This site on a four-helix bundle copper-binding protein from unclassified Candidatus Margulisiibacteriota poses a problem of mixed chemistry. Aspartates and glutamates lie among methionines and other nonpolar residues, so a binder has to cover greasy surface without stranding the charges beside it. Binding effects are judged in silico by a model's score for the interface, and the structures too are computed, not measured.

Target sequence: MAKILELSDQIRECIGITKDCANTCTETQTYCLQLGGNHAELNHMRMLLDCTEMCNTCSDVMMRGSDYYQSICYTCAEICEWTAASCDQFEDMKMGMCADTCRQCANVCRQMSGKMGERSAA

Starting design, a 68-residue minibinder: NLSPEERERRRSLRRAARENPAAVEAAEAAGDSPDASPEDRETQEYMRFFRRLRRKYNRFEEEQRRAQ

Folding the sequences together gives this model.
């Protein structure tokens, strides 16, 4: 008999935050391509694409109840921090919103990964 | 292209929103004015966004404390 998966409310909130970040990065990709120039520069676009992929992956592994979600969250947090820094090179409001969303996602993902012993590994 | 003054204003807005959550809540509660200037509408939009962002984080933090 299959076991019914029940996600904690903490994990459900993290899933929502990572999905929102992925959606924001996707919208920001389109915005940056429409503007062109430095907004559409390869390294910046690569970071937005990588952040979208990682946030969706992180959300999906948590949603499936995968036992290794903590290590995925650790990597997701690092990518989100780098993406936020890339967004901060711009001063328009849309880029600021993306940066703030990515930093929130990074903060949450880092906390979810903290059970990997980031404090104890230091 | 933003002027240096506009860039500083936006930088200050983001910093203030991060450092003063109560002000963000108060600005959102004051509501919108249909006669607001484009600059004021941009500020209102950002405050609304940041309020939603903070609320999601606060819910996560609350659930994390309950899991302890």
């Amino acid at each position: 008999m299959a076991k019914i998966l029940e996600l904690s409310d903490q994990i459900r909130e993290c899933i929502g935050i990572t999905k929102d970040c992925a959606n924001t990065c996707t919208e920001t990709q389109t915005y940056c391509l429409q503007l062109g120039g430095n907004h559409a520069e390869l390294n910046h676009m690569r970071m937005l694409l990588d952040c979208t992929e990682m946030c969706n992956t992180c959300s999906d592994v948590m949603m499936r109840g995968s036992d290794y979600y903590q290590s995925i969250c650790y990597t997701c947090a690092e990518i989100c921090e780098w993406t936020a820094a890339s967004c901060d090179q711009f001063e328009d409001m849309k880029m600021g919103m993306c940066a703030d969303t990515c930093r929130q996602c990074a903060n949450v993902c880092r906390q979810m990964s903290g059970k990997m012993g980031e404090r104890s590994a230091a | 292209n933003l002027s240096p003054e506009e860039r500083e204003r936006r930088r200050s807005l983001r910093r203030a929103a991060r450092e003063n959550p109560a002000a963000v809540e108060a600005a959102e509660a004051a509501g919108d004015s249909p006669d607001a200037s484009p600059e004021d509408r941009e500020t209102q939009e950002y405050m609304r966004f940041f309020r939603r962002l903070r609320r999601k984080y606060n819910r996560f933090e609350e659930e994390q404390r309950r899991a302890q």

The binder's first helix brings arginines to the target's D88, E91, D92 and D100. Its third helix runs from the target's M93 and M97, past Q104 and V108, to D9 and E13. The starting design is the current lead at the outset.

## Mutant 1

L2→A, R7→K and Q64→L together are computed to be highly unfavorable. In the current lead, the binder's L2 and R7 rest against the target's E91, while Q64 grazes the target's Q10 and Q111. Shortening the first two might loosen the hold near E91, but the mutant cannot be placed reliably enough to tell.

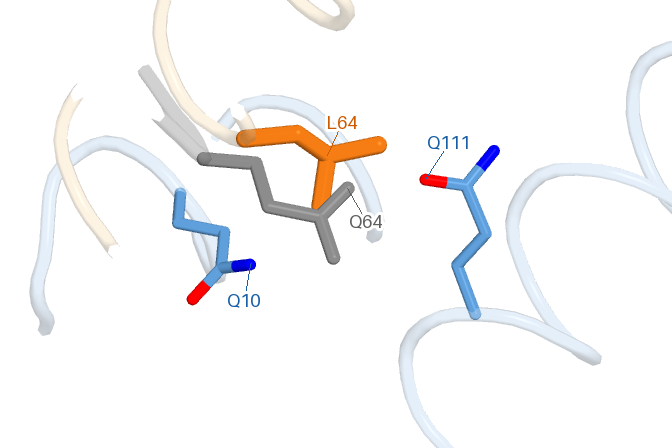
Q64→L overlaid on the earlier pose, with the old side chain in gray, the new one in orange and the target's Q10 and Q111 in blue. Dashes in these pictures mark polar contacts in a single prediction; the text follows the consensus of the predictions, so the two can differ.

## Mutant 2

With R14→K, E42→L and Q64→M, the binder is predicted to bind much more weakly. Its R14 forms salt bridges with both D88 and D100 of the target, an arrangement that lysine's single amino group may struggle to copy. The binder's E42 lies against the target's M93. The mutant's pose is uncertain, so its contacts are unknown.

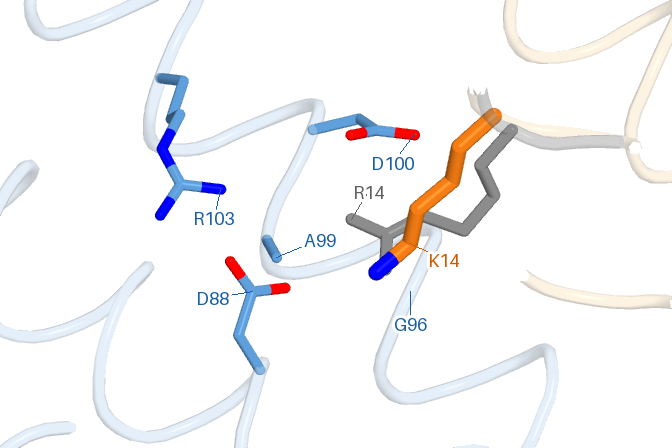
R14→K overlaid on the earlier pose, with the target's D88, G96, D100 and R103.

## Mutant 3

The pair R7→K and Q64→L is inferior by the score. It also lacks a dependable pose, but falls less far than mutant 1, which differs only by L2→A. This suggests that the binder's L2, a loop residue touching the target's E91, contributes something alanine cannot.

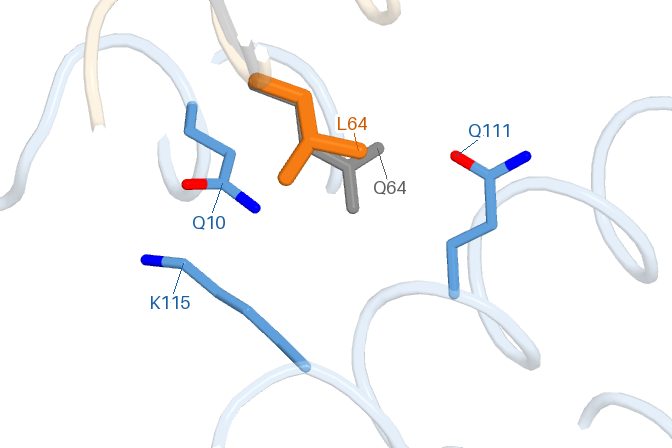
Q64→L with the target's Q10, Q111 and K115.

## Mutant 4

Combining E42→M, E45→D and R59→Y is computed to be very unfavorable. The two binder glutamates lie over the target's M93, with E45 also reaching M97, and the binder's R59 pairs with the target's E13. Tyrosine cannot supply that positive charge, which is one possible cost, though no trustworthy pose emerges.

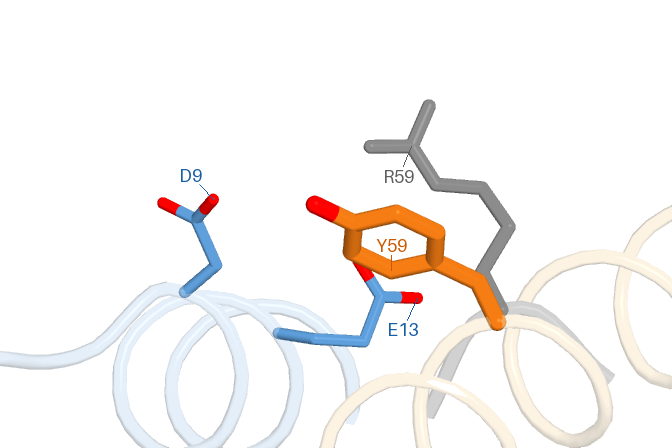
R59→Y with the target's D9 and E13.

## Mutant 5

The mutant carrying E42→T, F60→M and E63→R is far inferior by the score. The binder's F60 spans the target's E13, V108, Q111 and M112, and a flexible methionine may cover them less well than a flat ring. Arginine at 63 would remove a like-charge pairing with the target's D9, but with the placement unresolved, any benefit is hidden.

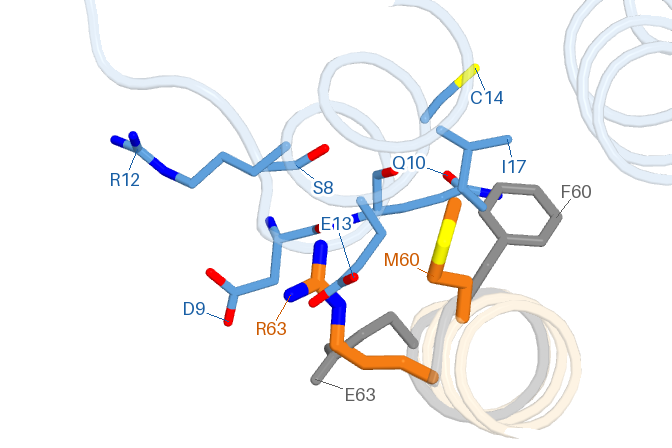
F60→M and E63→R overlaid on the earlier pose, with the target's D9, Q10, E13 and I17.

## Mutant 6

E45→W, F49→M and F60→M are together predicted to weaken binding greatly. The binder gives up two interface rings, including F49 against the target's M97 and D100, and adds a bulky one where E45 meets the target's methionines. Lost shape complementarity is a plausible cause, although the model settles on no pose.

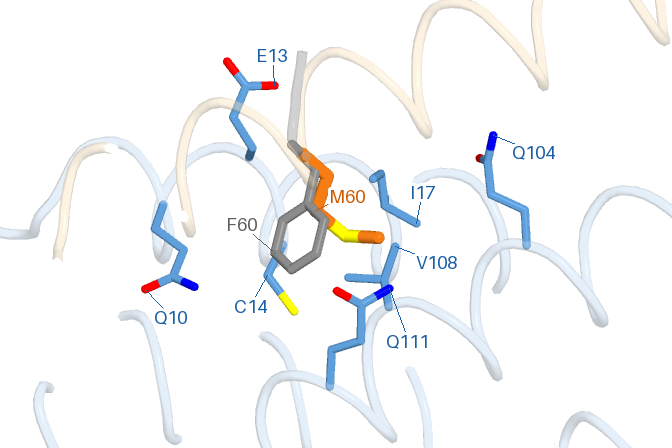
F60→M overlaid on the earlier pose, with the target's Q10, E13, V108 and Q111.

## Mutant 7

For F49→N, K56→M and R59→Y, the computed effect is strongly unfavorable. The binder's K56 and R59 form salt bridges with the target's D20 and E13, and neither replacement carries a charge. Asparagine also offers the target's M97 little nonpolar surface. Any of these losses could matter, and the new arrangement is too uncertain to interpret.

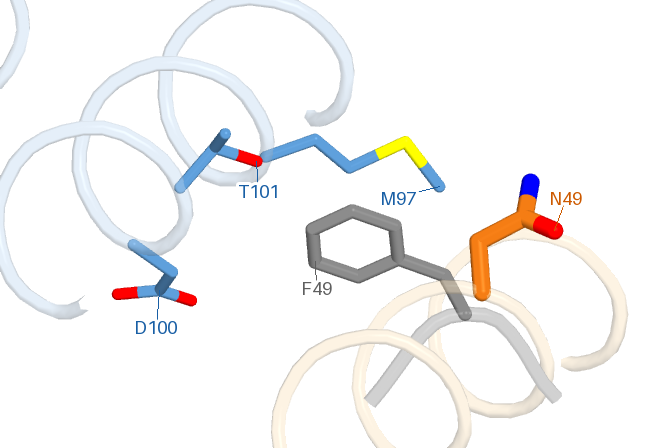
F49→N overlaid on the earlier pose, with the target's M97, D100 and T101.

## Mutant 8

Y46→M, F49→E and Y57→M leave the design greatly inferior by the score. The binder's tyrosines each do two jobs: Y46 covers the target's M93 and M97 and hydrogen-bonds to D100, while Y57 covers Q104 and V108 and hydrogen-bonds to Q111. Methionine lacks the hydroxyl, and glutamate at 49 could repel the target's D100. No reliable pose is available to check either idea.

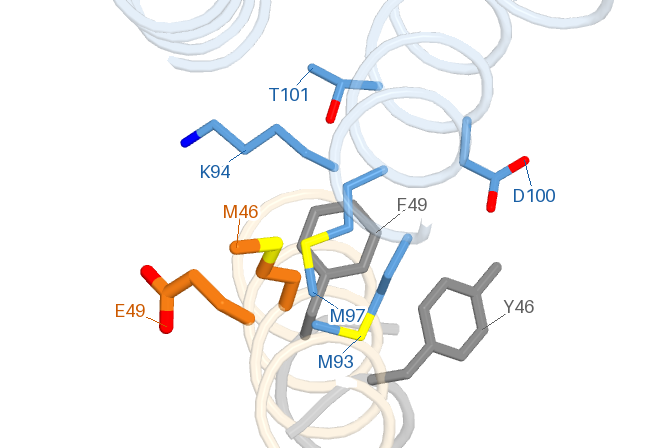
Y46→M and F49→E overlaid on the earlier pose, with the target's M93, M97 and D100.

## Mutant 9

A binder with R7→K and L53→H is predicted to bind more weakly. Its L53 nestles among the target's D100, T101 and Q104, where a rigid, polar histidine may fit less well. The pose is doubtful, and the lysine could share responsibility. The starting design remains the current lead.

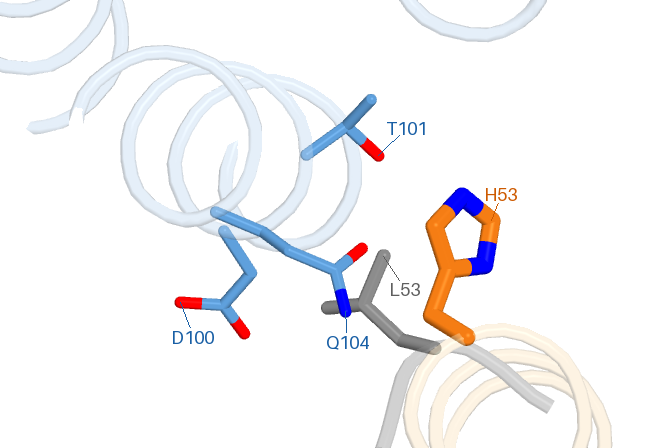
L53→H with the target's D100, T101 and Q104.

## Mutant 10

R10→F with Q64→L is computed to be highly favorable. The binder's R10 touches only the target's D92, without forming a salt bridge, whereas phenylalanine reaches D92, M93 and G96. A ring is well suited to lying against methionine and over the backbone that glycine leaves exposed. L64 only brushes the target's Q10 and Q111, as glutamine does. The contacts therefore point to F10, though neither replacement is tested alone. Both carry forward in the current lead.

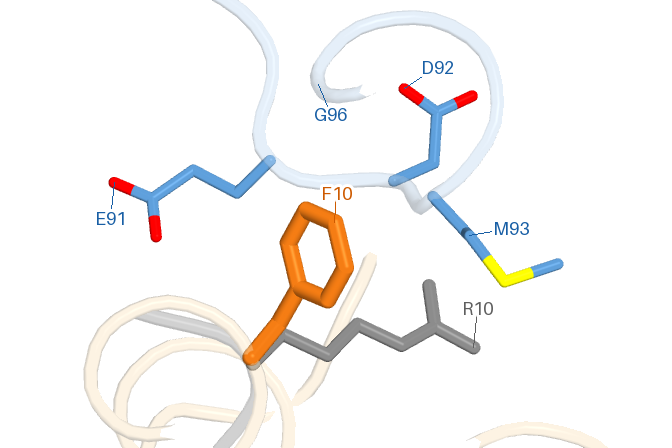
R10→F with the target's E91, D92, M93 and G96.

## Mutant 11

F10→Y with E42→G is predicted to bind far more weakly than the current lead. Tyrosine adds a hydroxyl to the binder ring that covers the target's M93 and G96. Glycine removes another side chain from M93 and tends to destabilize helices. Both are plausible costs, but the mutant has no well-defined placement.

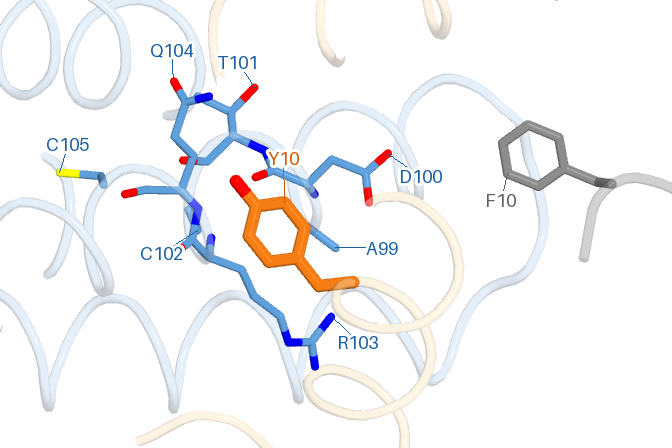
F10→Y overlaid on the earlier pose, with the target's A99, D100, R103 and Q104.

## Mutant 12

By the score, the combination of R14→L, E42→G and E61→N is much inferior. Leucine cannot keep the binder's salt bridges from position 14 to the target's D88 and D100. The binder's E61 hydrogen-bonds to the target's Q111, which a shorter asparagine may not reach. These remain guesses, since the complex is not modelled with confidence.

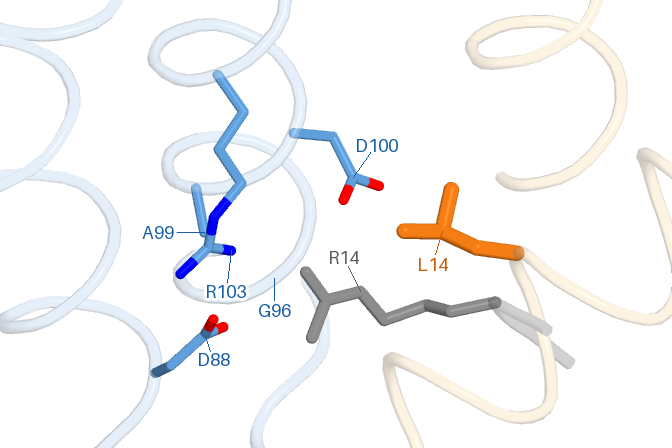
R14→L overlaid on the earlier pose, with the target's D88, G96, D100 and R103.

## Mutant 13

With R7→K, E45→R and E63→A, the design is predicted to bind more tightly. Alanine at binder position 63 still touches the target's D9 and Q10 but no longer sets a negative charge beside D9, a likely source of relief. K7 keeps the contact with the target's E91. R45 loses the glutamate's contact with the target's M93 and finds no consistent partner, though it makes the binder more positive opposite an acidic surface. The individual contributions are not separated, and all three replacements join the current lead.

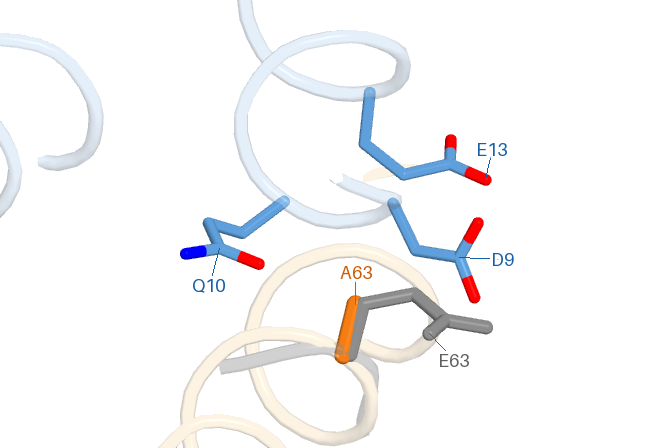
E63→A with the target's D9, Q10 and E13.

## Mutant 14

F10→W, L53→K and E61→S are computed to be unfavorable as a set. The binder's tryptophan touches the target's D92 and M93 but misses G96, which phenylalanine covers. K53 gains a salt bridge to the target's D20 while leaving D100, and S61 loses the hydrogen bond to the target's Q111. The added ion pair apparently does not make up for what is lost.

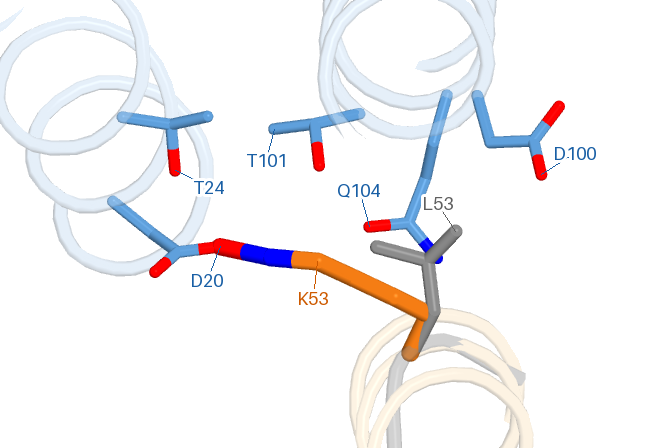
L53→K with the target's D20, D100, T101 and Q104.

## Mutant 15

Much weaker binding is predicted for L53→F, R59→K and E61→R. The binder's F53 keeps the same target partners as leucine, so the contacts reveal no problem there. K59 still touches the target's E13 but no longer forms the salt bridge, and R61 loses the hydrogen bond to the target's Q111. These two losses may explain the drop, and the first shows that keeping a charge need not preserve an ion pair.

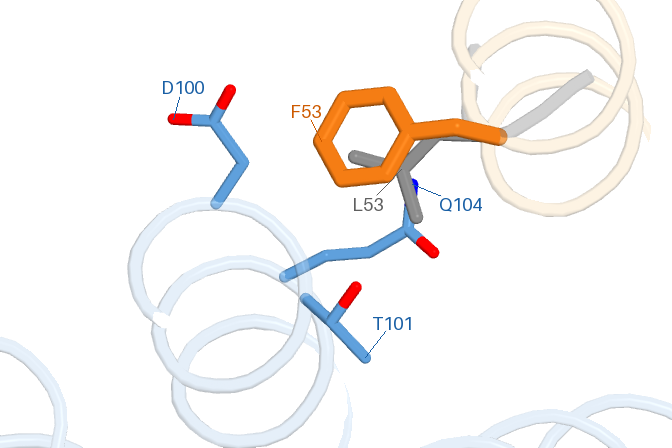
L53→F with the target's D100, T101 and Q104.

## Mutant 16

The pair F10→H and F49→I is far inferior by the score. The binder's H10 hydrogen-bonds to the backbone of the target's E91 and M93 and touches D92 and M93, but leaves G96. I49 keeps the target's M97 and loses D100. Elsewhere, the binder's L13 meets the target's M93 and its R66 pairs with the target's D9. Coverage by the two phenyl rings seems to be worth more than these additions.

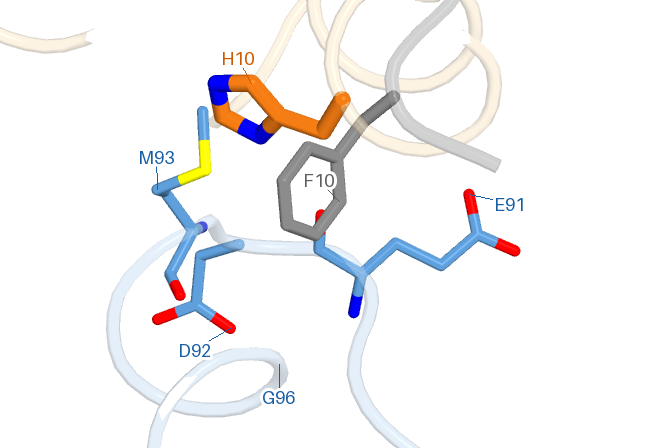
F10→H with the target's E91, D92, M93 and G96.

## Mutant 17

At the binder's C-terminus, A67→Y and Q68→W are computed to be unfavorable. Tyrosine turns a glancing contact with the target's Q10 into a fuller one, while position 68 stays clear of the target with either side chain. The contacts do not explain the decline.

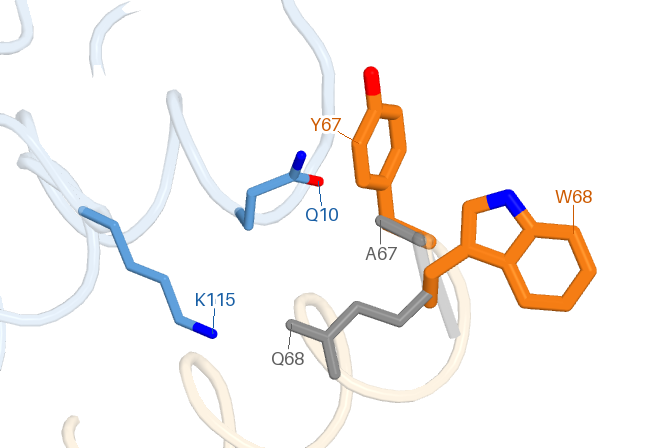
A67→Y and Q68→W with the target's Q10 and K115.

## Mutant 18

K7→R, F49→Y and A63→E give a binder predicted to bind much more weakly. Its R7 touches the target's E91 as lysine does, but E63 restores the like charge next to the target's D9. Y49 stays on the target's M97 and hydrogen-bonds to its backbone and to T101, yet loses D100. The binder's R18 also comes near the target's R103. Repulsion and a displaced ring may both contribute.

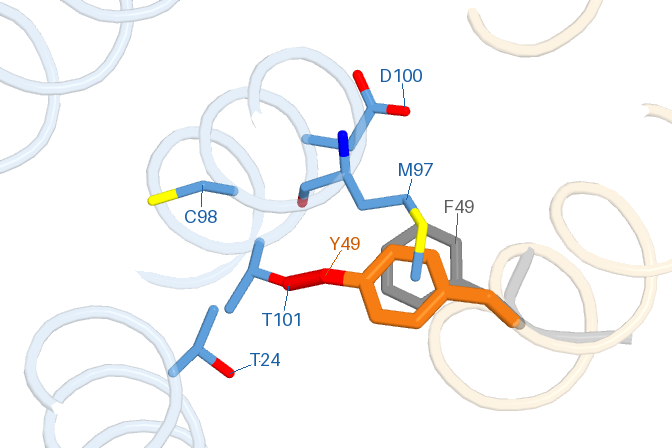
F49→Y with the target's M97, D100 and T101.

## Mutant 19

The set R11→F, F49→N and L53→Q is markedly inferior by the score. The binder's F11 touches the target's E91 but cannot keep arginine's salt bridge. N49 retains only the target's M97, and Q53 trades leucine's snug fit against D100, T101 and Q104 for a hydrogen bond to T101, keeping the backbone bond to Q104. The binder's R14 gains contact with the target's D100, while its R18 approaches the target's R103. Lost charge pairing and thinner nonpolar cover are likely costs.

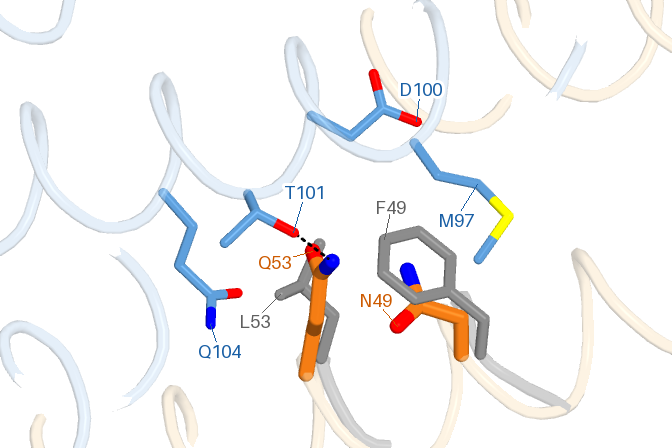
L53→Q and F49→N with the target's M97, D100, T101 and Q104.

## What this target wants from a binder

The best design overall is mutant 13, which carries R7→K, R10→F, E45→R, E63→A and Q64→L. It is far superior to the starting design by the score, and its interface is predicted with confidence.

Final sequence: NLSPEEKERFRSLRRAARENPAAVEAAEAAGDSPDASPEDRETQRYMRFFRRLRRKYNRFEEALRRAQ

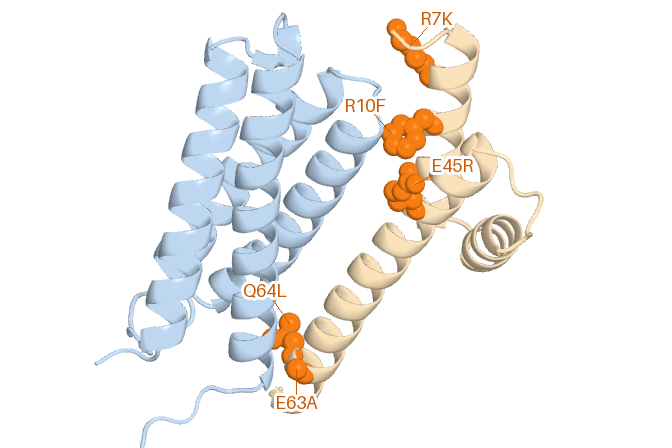
The final complex, with the target in pale blue, the binder in pale orange and the side chains that differ from the start as orange spheres.

The predictions favor a nonpolar and aromatic contact surface bordered by well-placed positive charges, although every mutant combines replacements and single-position preferences are inferred. Binder position 10 does best with phenylalanine over the target's M93 and G96. Along the third helix, the favored binder residues are F49 against the target's M97 and D100, L53 against D100, T101 and Q104, and F60 against V108 and M112. The binder's Y46 and Y57 add both cover and hydrogen bonds, to the target's D100 and Q111, and its E61 also bonds to Q111.

Around these, the predictions favor keeping the binder's R11, R14, K56 and R59, which pair respectively with the target's E91, both D88 and D100, D20, and E13. Leucine is preferred to alanine at binder position 2, and a small neutral residue appears to suit position 63.

The changes to avoid, on these predictions, are an acid beside the target's D9, the loss of existing salt bridges, and bulky aromatics at the binder's C-terminus. Mutants that gain a hydrogen bond or ion pair at binder position 10, 49 or 53 while giving up close packing are all computed to be unfavorable.